Engineer: The target is a putative Se/S carrier protein-like domain-containing protein from Bacillota, possibly just one domain of it: MKDLKHYVLMPNSAEAMKLYQKMQERGIQSTLAPTPREADHCCGVCILYEDADRKEDIRKIAELNGFKIDCLWDMENKDNPNRNKFC

The starting binder is a nanobody: QVQLQESGGGLVQAGGSLRLSCAASGRTSSLKLMGWFRQAPGKEREFVATIFLDDGDAYYTDSVKGRFTISRDNAKNTVYLQMNSLKPDDTAVYYCAASESPKGLSGNRRNYDYWGQGTQVTVSS

In silico complex, binder last:
Amino acid sequence: MKDLKHYVLMPNSAEAMKLYQKMQERGIQSTLAPTPREADHCCGVCILYEDADRKEDIRKIAELNGFKIDCLWDMENKDNPNRNKFC
Amino acid sequence: QVQLQESGGGLVQAGGSLRLSCAASGRTSSLKLMGWFRQAPGKEREFVATIFLDDGDAYYTDSVKGRFTISRDNAKNTVYLQMNSLKPDDTAVYYCAASESPKGLSGNRRNYDYWGQGTQVTVSS
């Protein structure tokens, strides 16, 4: 129902790139992205992933490979083209 | 398409060990994962372990971590489940399963495309 963006916040860009690569190998649609200001997080690069149902798979991948995740964080999608200014 | 054949089931005393094998035949090049589920009487089939055939990354349900080890032999298209420190609660029919999707990582049975006939494991006290 809600149009959310799903983020993986990482301690640094090297860890973000490593987890991102493994996520691609496991078919998790995602991209490296600038960390949103709203996240109030020191690393400027994070992972934006598409499917909320893959959240636990991301945790499993990180755990197995020893990648530290700082936070799995969701935000409202401000770029939704279906947004109307009239209500 | 893909056939899976389990072997290695049997009766074993609590604390003992058993090794299951699952051989895949047919169109196996499309497979991403092979793994094991189990079903105890009166219960739903539950995930046990799965392994990625490309790199050997293995995932386990919590109740078997540290006791069970899944492994693969790609030359033989075979996966193994080494079961150590067996408990009566491990008694079940064990099913080999295979998936063409990396989503099988989740352990959801709906993501597994091929199934074996099952092999009985009975752990007595």

How does it sit?

Analyst: Every structure and outcome here is computed, not measured. Numbering runs sequentially along each chain, with no antibody scheme.

The nanobody meets a helical surface. In its CDR2 loop, Phe52 packs against target Arg26, Asp54 forms a salt bridge with that arginine, and Asp55 and Asp57 bridge to both it and target Lys22. Binder Tyr59 lies against target Lys60 and Leu64. In CDR3, Pro102 rests on target Arg26, Leu105 covers target Asp57 and Ile61, and Ser106 makes a backbone hydrogen bond to target Lys60.

Engineer: What happens with Asp54 to Arg and Asn111 to Asp in the binder?

Analyst: The candidate comes out ahead in the prediction and becomes the reference. Position 54 trades its salt bridge with target Arg26 for one with target Glu25. That may balance the charges better, since binder Asp55 already sits near this glutamate. Residue 111 has no stable contact either way, though its contribution can't be separated.

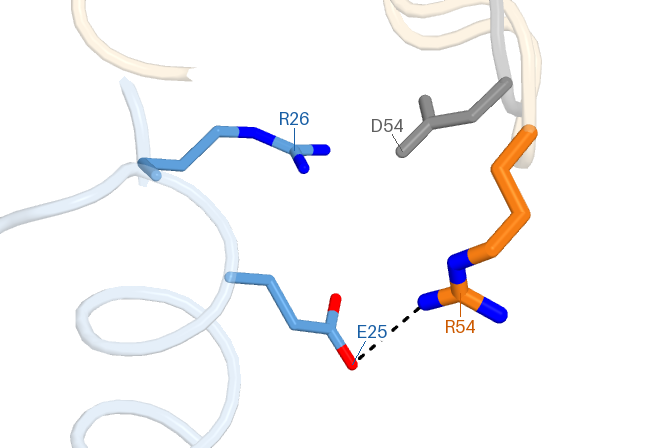
Asp54 to Arg near target Glu25 and Arg26, with the old side chain gray, the new one orange and target residues blue. Each close-up shows one of several predicted models, with close polar atoms joined by dashes; the text counts only contacts that most of the models share.

Engineer: And binder Ala58 to Gly with Pro102 to Leu?

Analyst: It ranks far worse, and no reliable placement emerges. Ala58 only grazes target Leu64, while Pro102 packs against target Arg26. Both substitutions allow more backbone freedom, which might loosen the loops.

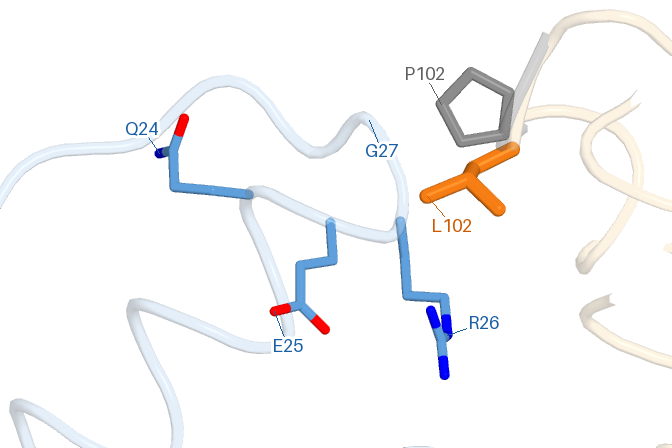
Pro102 to Leu, laid onto the earlier pose, with target Gln24, Glu25, Arg26 and Gly27.

Engineer: What about binder Arg54 to Asp with Ser106 to Gly?

Analyst: Predicted affinity falls. The salt bridge to target Glu25 goes, and the aspartate merely brushes target Arg26. Position 106 gives up a faint contact with target Asp57, and binder Pro102 comes off Arg26. The lost charge pair is a plausible cause.

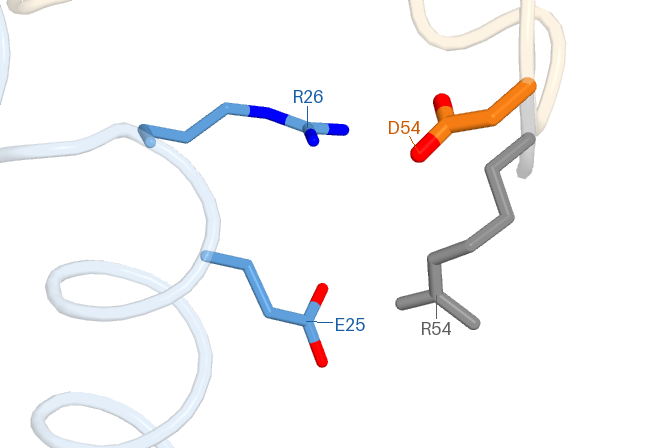
Arg54 to Asp beside target Glu25 and Arg26.

Engineer: How do binder Phe52 to Leu and Lys103 to Arg fare?

Analyst: They score far below the reference, leaving the binding position uncertain. Lys103 has only glancing contact with target Arg26 and Arg54, whereas Phe52 packs on Arg26. An aromatic face suits arginine's flat, charged end, and leucine offers no such face.

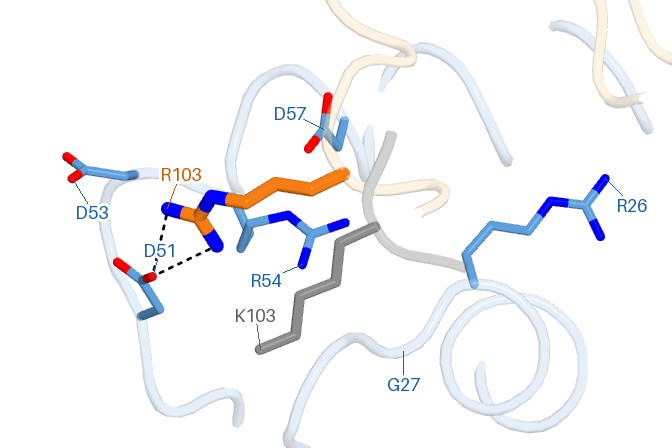
Lys103 to Arg near target Arg26, Asp53, Arg54 and Asp57.

Engineer: Suppose binder Lys103 to Arg comes with Ser99 to Val.

Analyst: The modelled interface improves, and this is the new reference. Arg103 gains a backbone hydrogen bond to target Arg54, although binder Leu105 stops packing on target Arg26. Residue 99 makes no lasting contact before or after. Since Arg103 is tolerated here, Leu52 looks the likelier problem in the previous candidate.

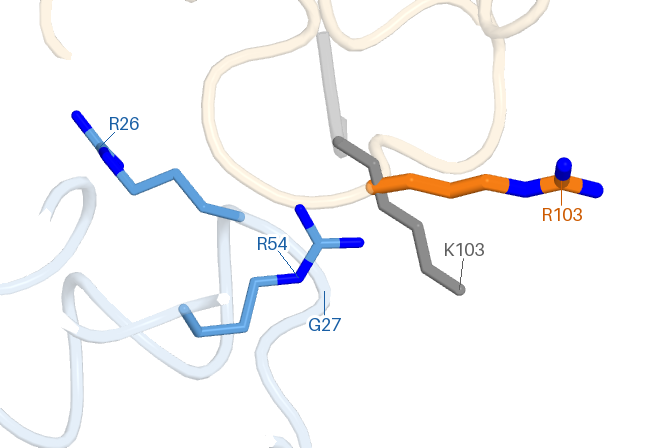
Lys103 to Arg with target Arg26, Gly27 and Arg54.

Engineer: What follows from binder Phe52 to Asn and Gly104 to Gln?

Analyst: The candidate lands far behind in the prediction, with no dependable pose. In the reference, Phe52 packs on target Arg26 and Gly104 hydrogen-bonds to it, backbone to backbone. Asparagine removes the ring, and a side chain at 104 may crowd that close approach.

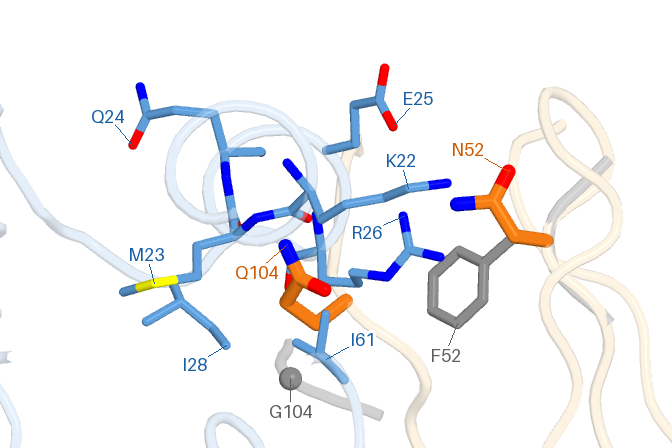
Gly104 to Gln and Phe52 to Asn, laid onto the earlier pose, near target Lys22, Glu25, Arg26 and Ile61.

Engineer: And the binder's Arg54 to Asn with Arg103 to Trp?

Analyst: Predicted affinity drops sharply, and the complex has no trustworthy arrangement. Binder Arg54 packs and pairs with target Glu25, despite the like charge of target Lys22 nearby, and asparagine cannot form that salt bridge. A bulky tryptophan might also disturb the backbone bond from 103 to target Arg54.

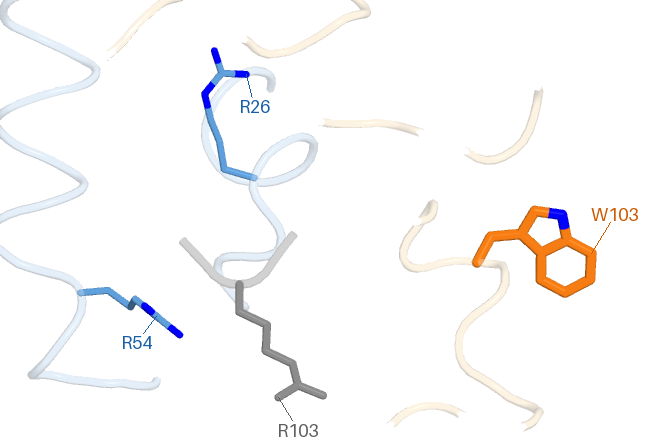
Arg103 to Trp, laid onto the earlier pose, with target Arg26 and Arg54.

Engineer: What do binder Asp55 to Tyr and Asp57 to Phe do?

Analyst: They rank much worse, with the docking unresolved. Both aspartates pair with target Lys22 and Arg26, and binder Asp57 also packs on target Leu64 and hydrogen-bonds to target Asn65. Neutral rings probably leave this positive patch without its counter-charge.

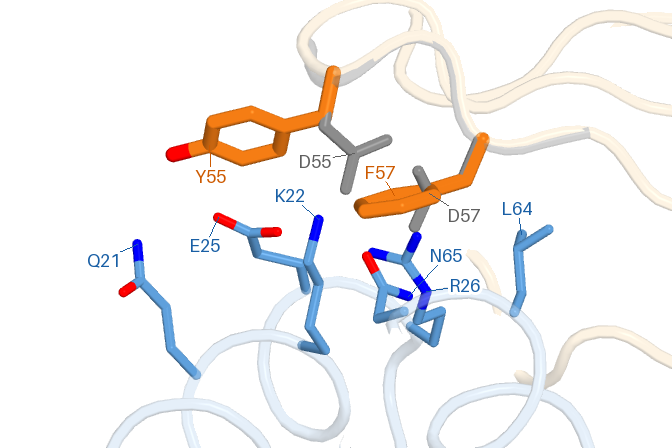
Asp55 to Tyr and Asp57 to Phe, laid onto the earlier pose, near target Lys22, Arg26, Leu64 and Asn65.

Engineer: How about binder Ser101 to Lys with Ser106 to Gly?

Analyst: This scores above the reference and replaces it. Neither position holds a steady target contact, before or after. Binder Leu105 regains its packing on target Arg26 and loses a backbone hydrogen bond to target Asp57. The loop may be settling differently, but the contacts don't clearly explain the gain.

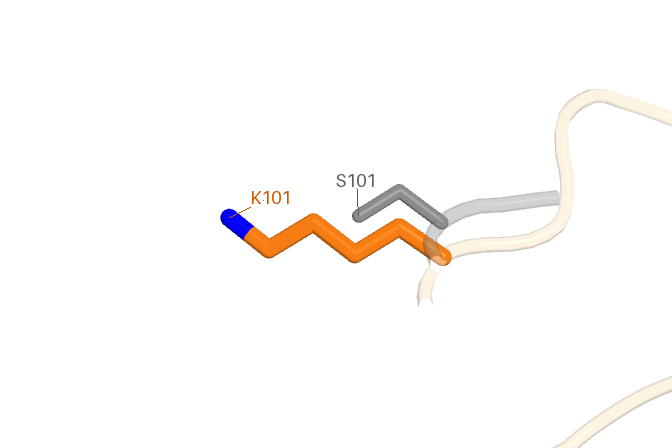
Ser101 to Lys, with no target residue close enough to be drawn.

Engineer: And binder Pro102 to Asp with Leu105 to Glu?

Analyst: The modelled interface deteriorates severely, and no convincing pose remains. Pro102 rests on target Arg26, while Leu105 nestles among target Arg26, Asp57, Lys60 and Ile61. Acids might seem to suit the basic residues there, but burying charge is costly, especially beside the target's own Asp57.

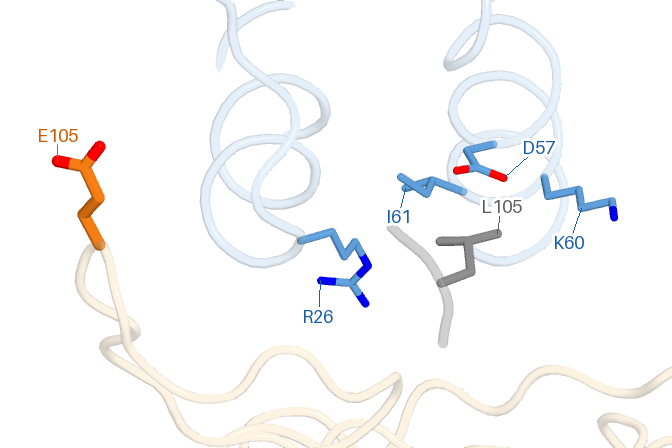
Leu105 to Glu, laid onto the earlier pose, among target Arg26, Asp57, Lys60 and Ile61.

Engineer: Where do binder Phe52 to Trp and Arg103 to Gly come out?

Analyst: Far behind in the prediction. Tryptophan still packs on target Arg26, and Gly103 makes a backbone hydrogen bond to target Arg54, which the current Arg103 only skims. Binder Pro102, however, loses its packing on Arg26. The larger ring or the more flexible loop could be displacing it.

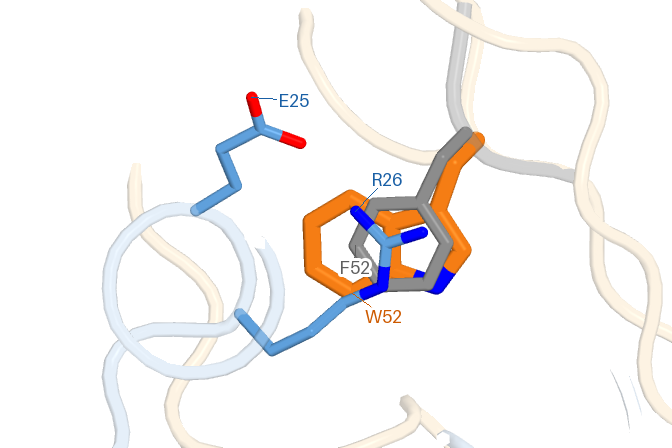
Phe52 to Trp beside target Glu25 and Arg26.

Engineer: What about binder Phe52 to Ile with Ala58 to Thr?

Analyst: That ranks worse. Isoleucine keeps packing on target Arg26, and Thr58 makes only marginal contact with Arg26 and target Leu64. Binder Asp57 gains packing on target Lys22, and Leu105 a backbone bond to Arg26, but binder Asp55 and Asp57 both lose their salt bridges to Arg26. Perhaps phenylalanine helps hold that arginine where the acids can reach it.

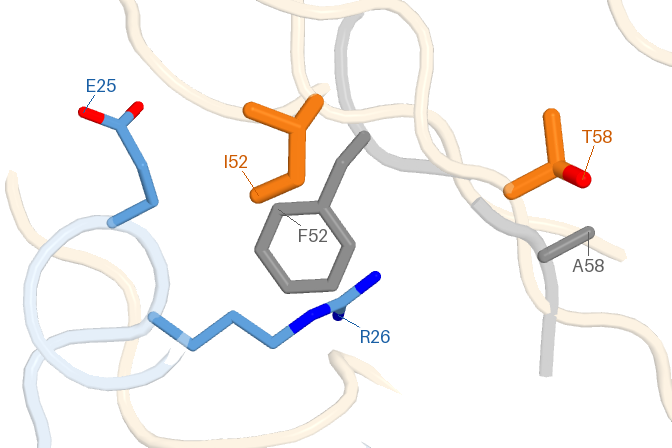
Phe52 to Ile and Ala58 to Thr near target Glu25 and Arg26.

Engineer: And the binder's Arg54 to Asn paired with Pro102 to Leu?

Analyst: Predicted affinity falls. Asn54 makes hydrogen bonds to target Glu25 and Arg26 in place of the Glu25 salt bridge. Leu102 still packs on Arg26, but binder Gly104 loses its backbone bond there. Each substitution fared worse in its earlier pairing, hinting that Gly58 and Trp103 did harm of their own, though the reference has since changed.

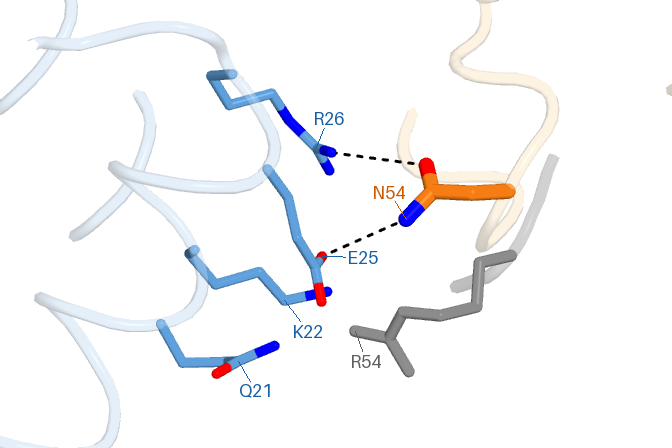
Arg54 to Asn with target Gln21, Lys22, Glu25 and Arg26.

Engineer: How does the binder do with Asp57 to Glu and Leu105 to Asn?

Analyst: It scores far below the reference. Glu57 keeps the aspartate's contacts, salt bridges included. Asn105 hydrogen-bonds to target Asp57 and still packs against it and target Ile61, but no longer against target Arg26 or Lys60. That points toward position 105, where polar bonds seem a poor exchange for leucine's nonpolar bulk.

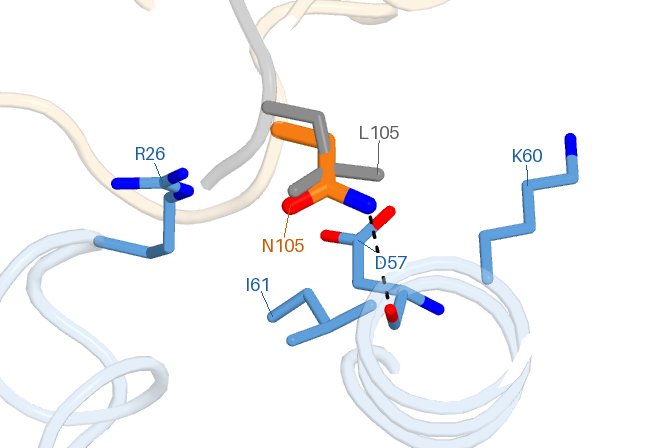
Leu105 to Asn among target Arg26, Asp57, Lys60 and Ile61.

Engineer: What if binder Asp57 and Leu105 both go to Met?

Analyst: The modelled interface deteriorates greatly. Met57 packs on target Arg26 and Leu64 but forfeits the salt bridges and the bond to target Asn65. Met105 keeps only target Asp57 and Ile61, and binder Tyr59 comes off Leu64. Nonpolar character alone apparently replaces neither the acid's charge nor leucine's branched shape.

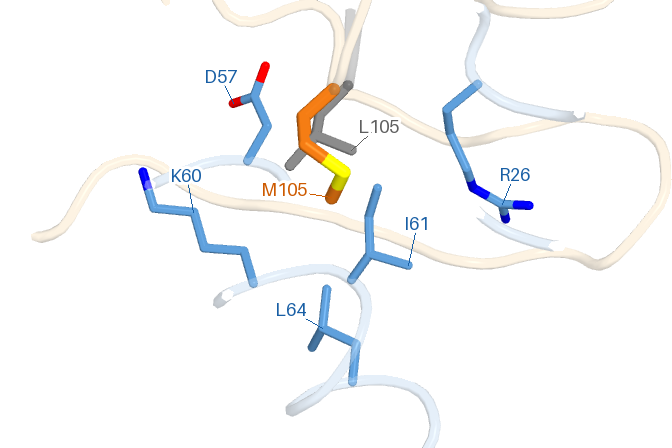
Leu105 to Met with target Arg26, Asp57, Lys60, Ile61 and Leu64.

Engineer: And binder Asp55 to Glu with Leu105 to Asp?

Analyst: The pair ranks far worse and cannot be placed with confidence. Glutamate preserves the charge that pairs with target Lys22 and Arg26, though it has a longer reach. Asp105 is the more drastic change, putting a short acid where leucine packs on target Ile61 and Asp57, so it is the stronger suspect.

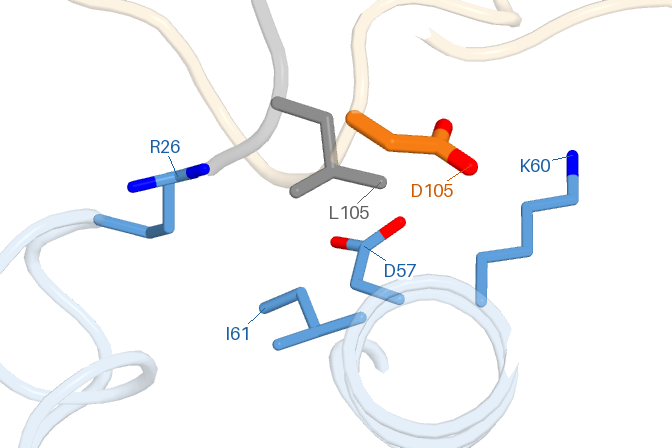
Leu105 to Asp, laid onto the earlier pose, among target Arg26, Asp57, Lys60 and Ile61.

Engineer: What comes of binder Phe52 to Trp with Asp57 to Val?

Analyst: Predicted affinity falls steeply, and the pose shifts. Both new residues pack on target Arg26, but valine loses the aspartate's salt bridges and its contacts with target Leu64 and Asn65. Binder Arg54 parts from target Glu25, and binder Asp55 from target Lys22. Binder Asp111 now pairs with target Arg54, and Leu105 gains a backbone bond to target Asp57, apparently too little to make up for CDR2's broken charge network.

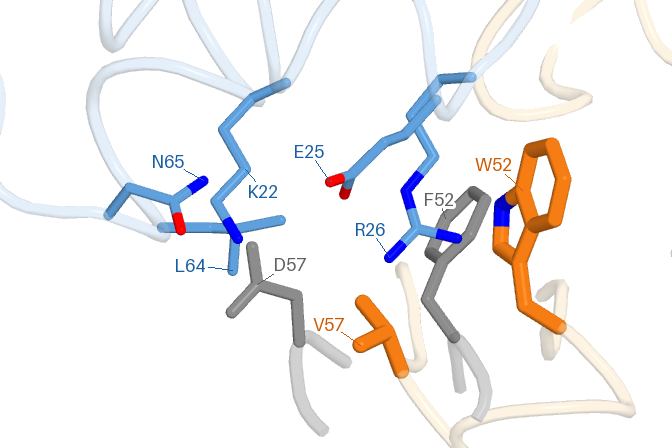
Asp57 to Val and Phe52 to Trp near target Lys22, Glu25, Arg26, Leu64 and Asn65.

Engineer: Which design is best overall?

Analyst: The reference carrying Asp54 to Arg, Ser99 to Val, Ser101 to Lys, Lys103 to Arg, Ser106 to Gly and Asn111 to Asp. It ranks far better than the start, with a confidently predicted interface: QVQLQESGGGLVQAGGSLRLSCAASGRTSSLKLMGWFRQAPGKEREFVATIFLRDGDAYYTDSVKGRFTISRDNAKNTVYLQMNSLKPDDTAVYYCAAVEKPRGLGGNRRDYDYWGQGTQVTVSS

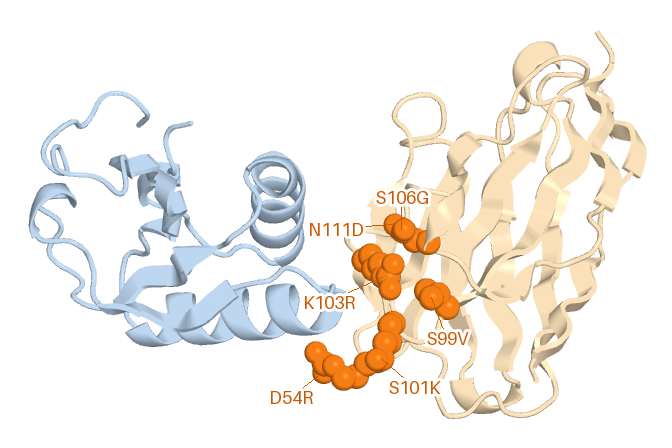
The whole final complex, with the target pale blue, the binder pale orange and side chains that differ from the start as orange spheres.

Engineer: So what does this target want from a binder?

Analyst: The predictions favor surrounding target Arg26. The binder does this with a phenylalanine ring at 52, proline at 102, and glycine at 104 for a close backbone hydrogen bond. They also favor matched charges: binder acids at 55 and 57 for target Lys22 and Arg26, and arginine at 54 for target Glu25. Binder Leu105 supplies branched, nonpolar packing among target Arg26, Asp57, Lys60 and Ile61, while Tyr59 covers target Lys60 and Leu64.

They disfavor candidates that remove the acid at binder position 57, put polar residues or methionine at 105, or replace Phe52, even with a larger ring. Substitutions at 99, 101, 106 and 111, which make no steady contact, can accompany gains. Because every substitution comes with a partner, these single-position preferences remain inferences.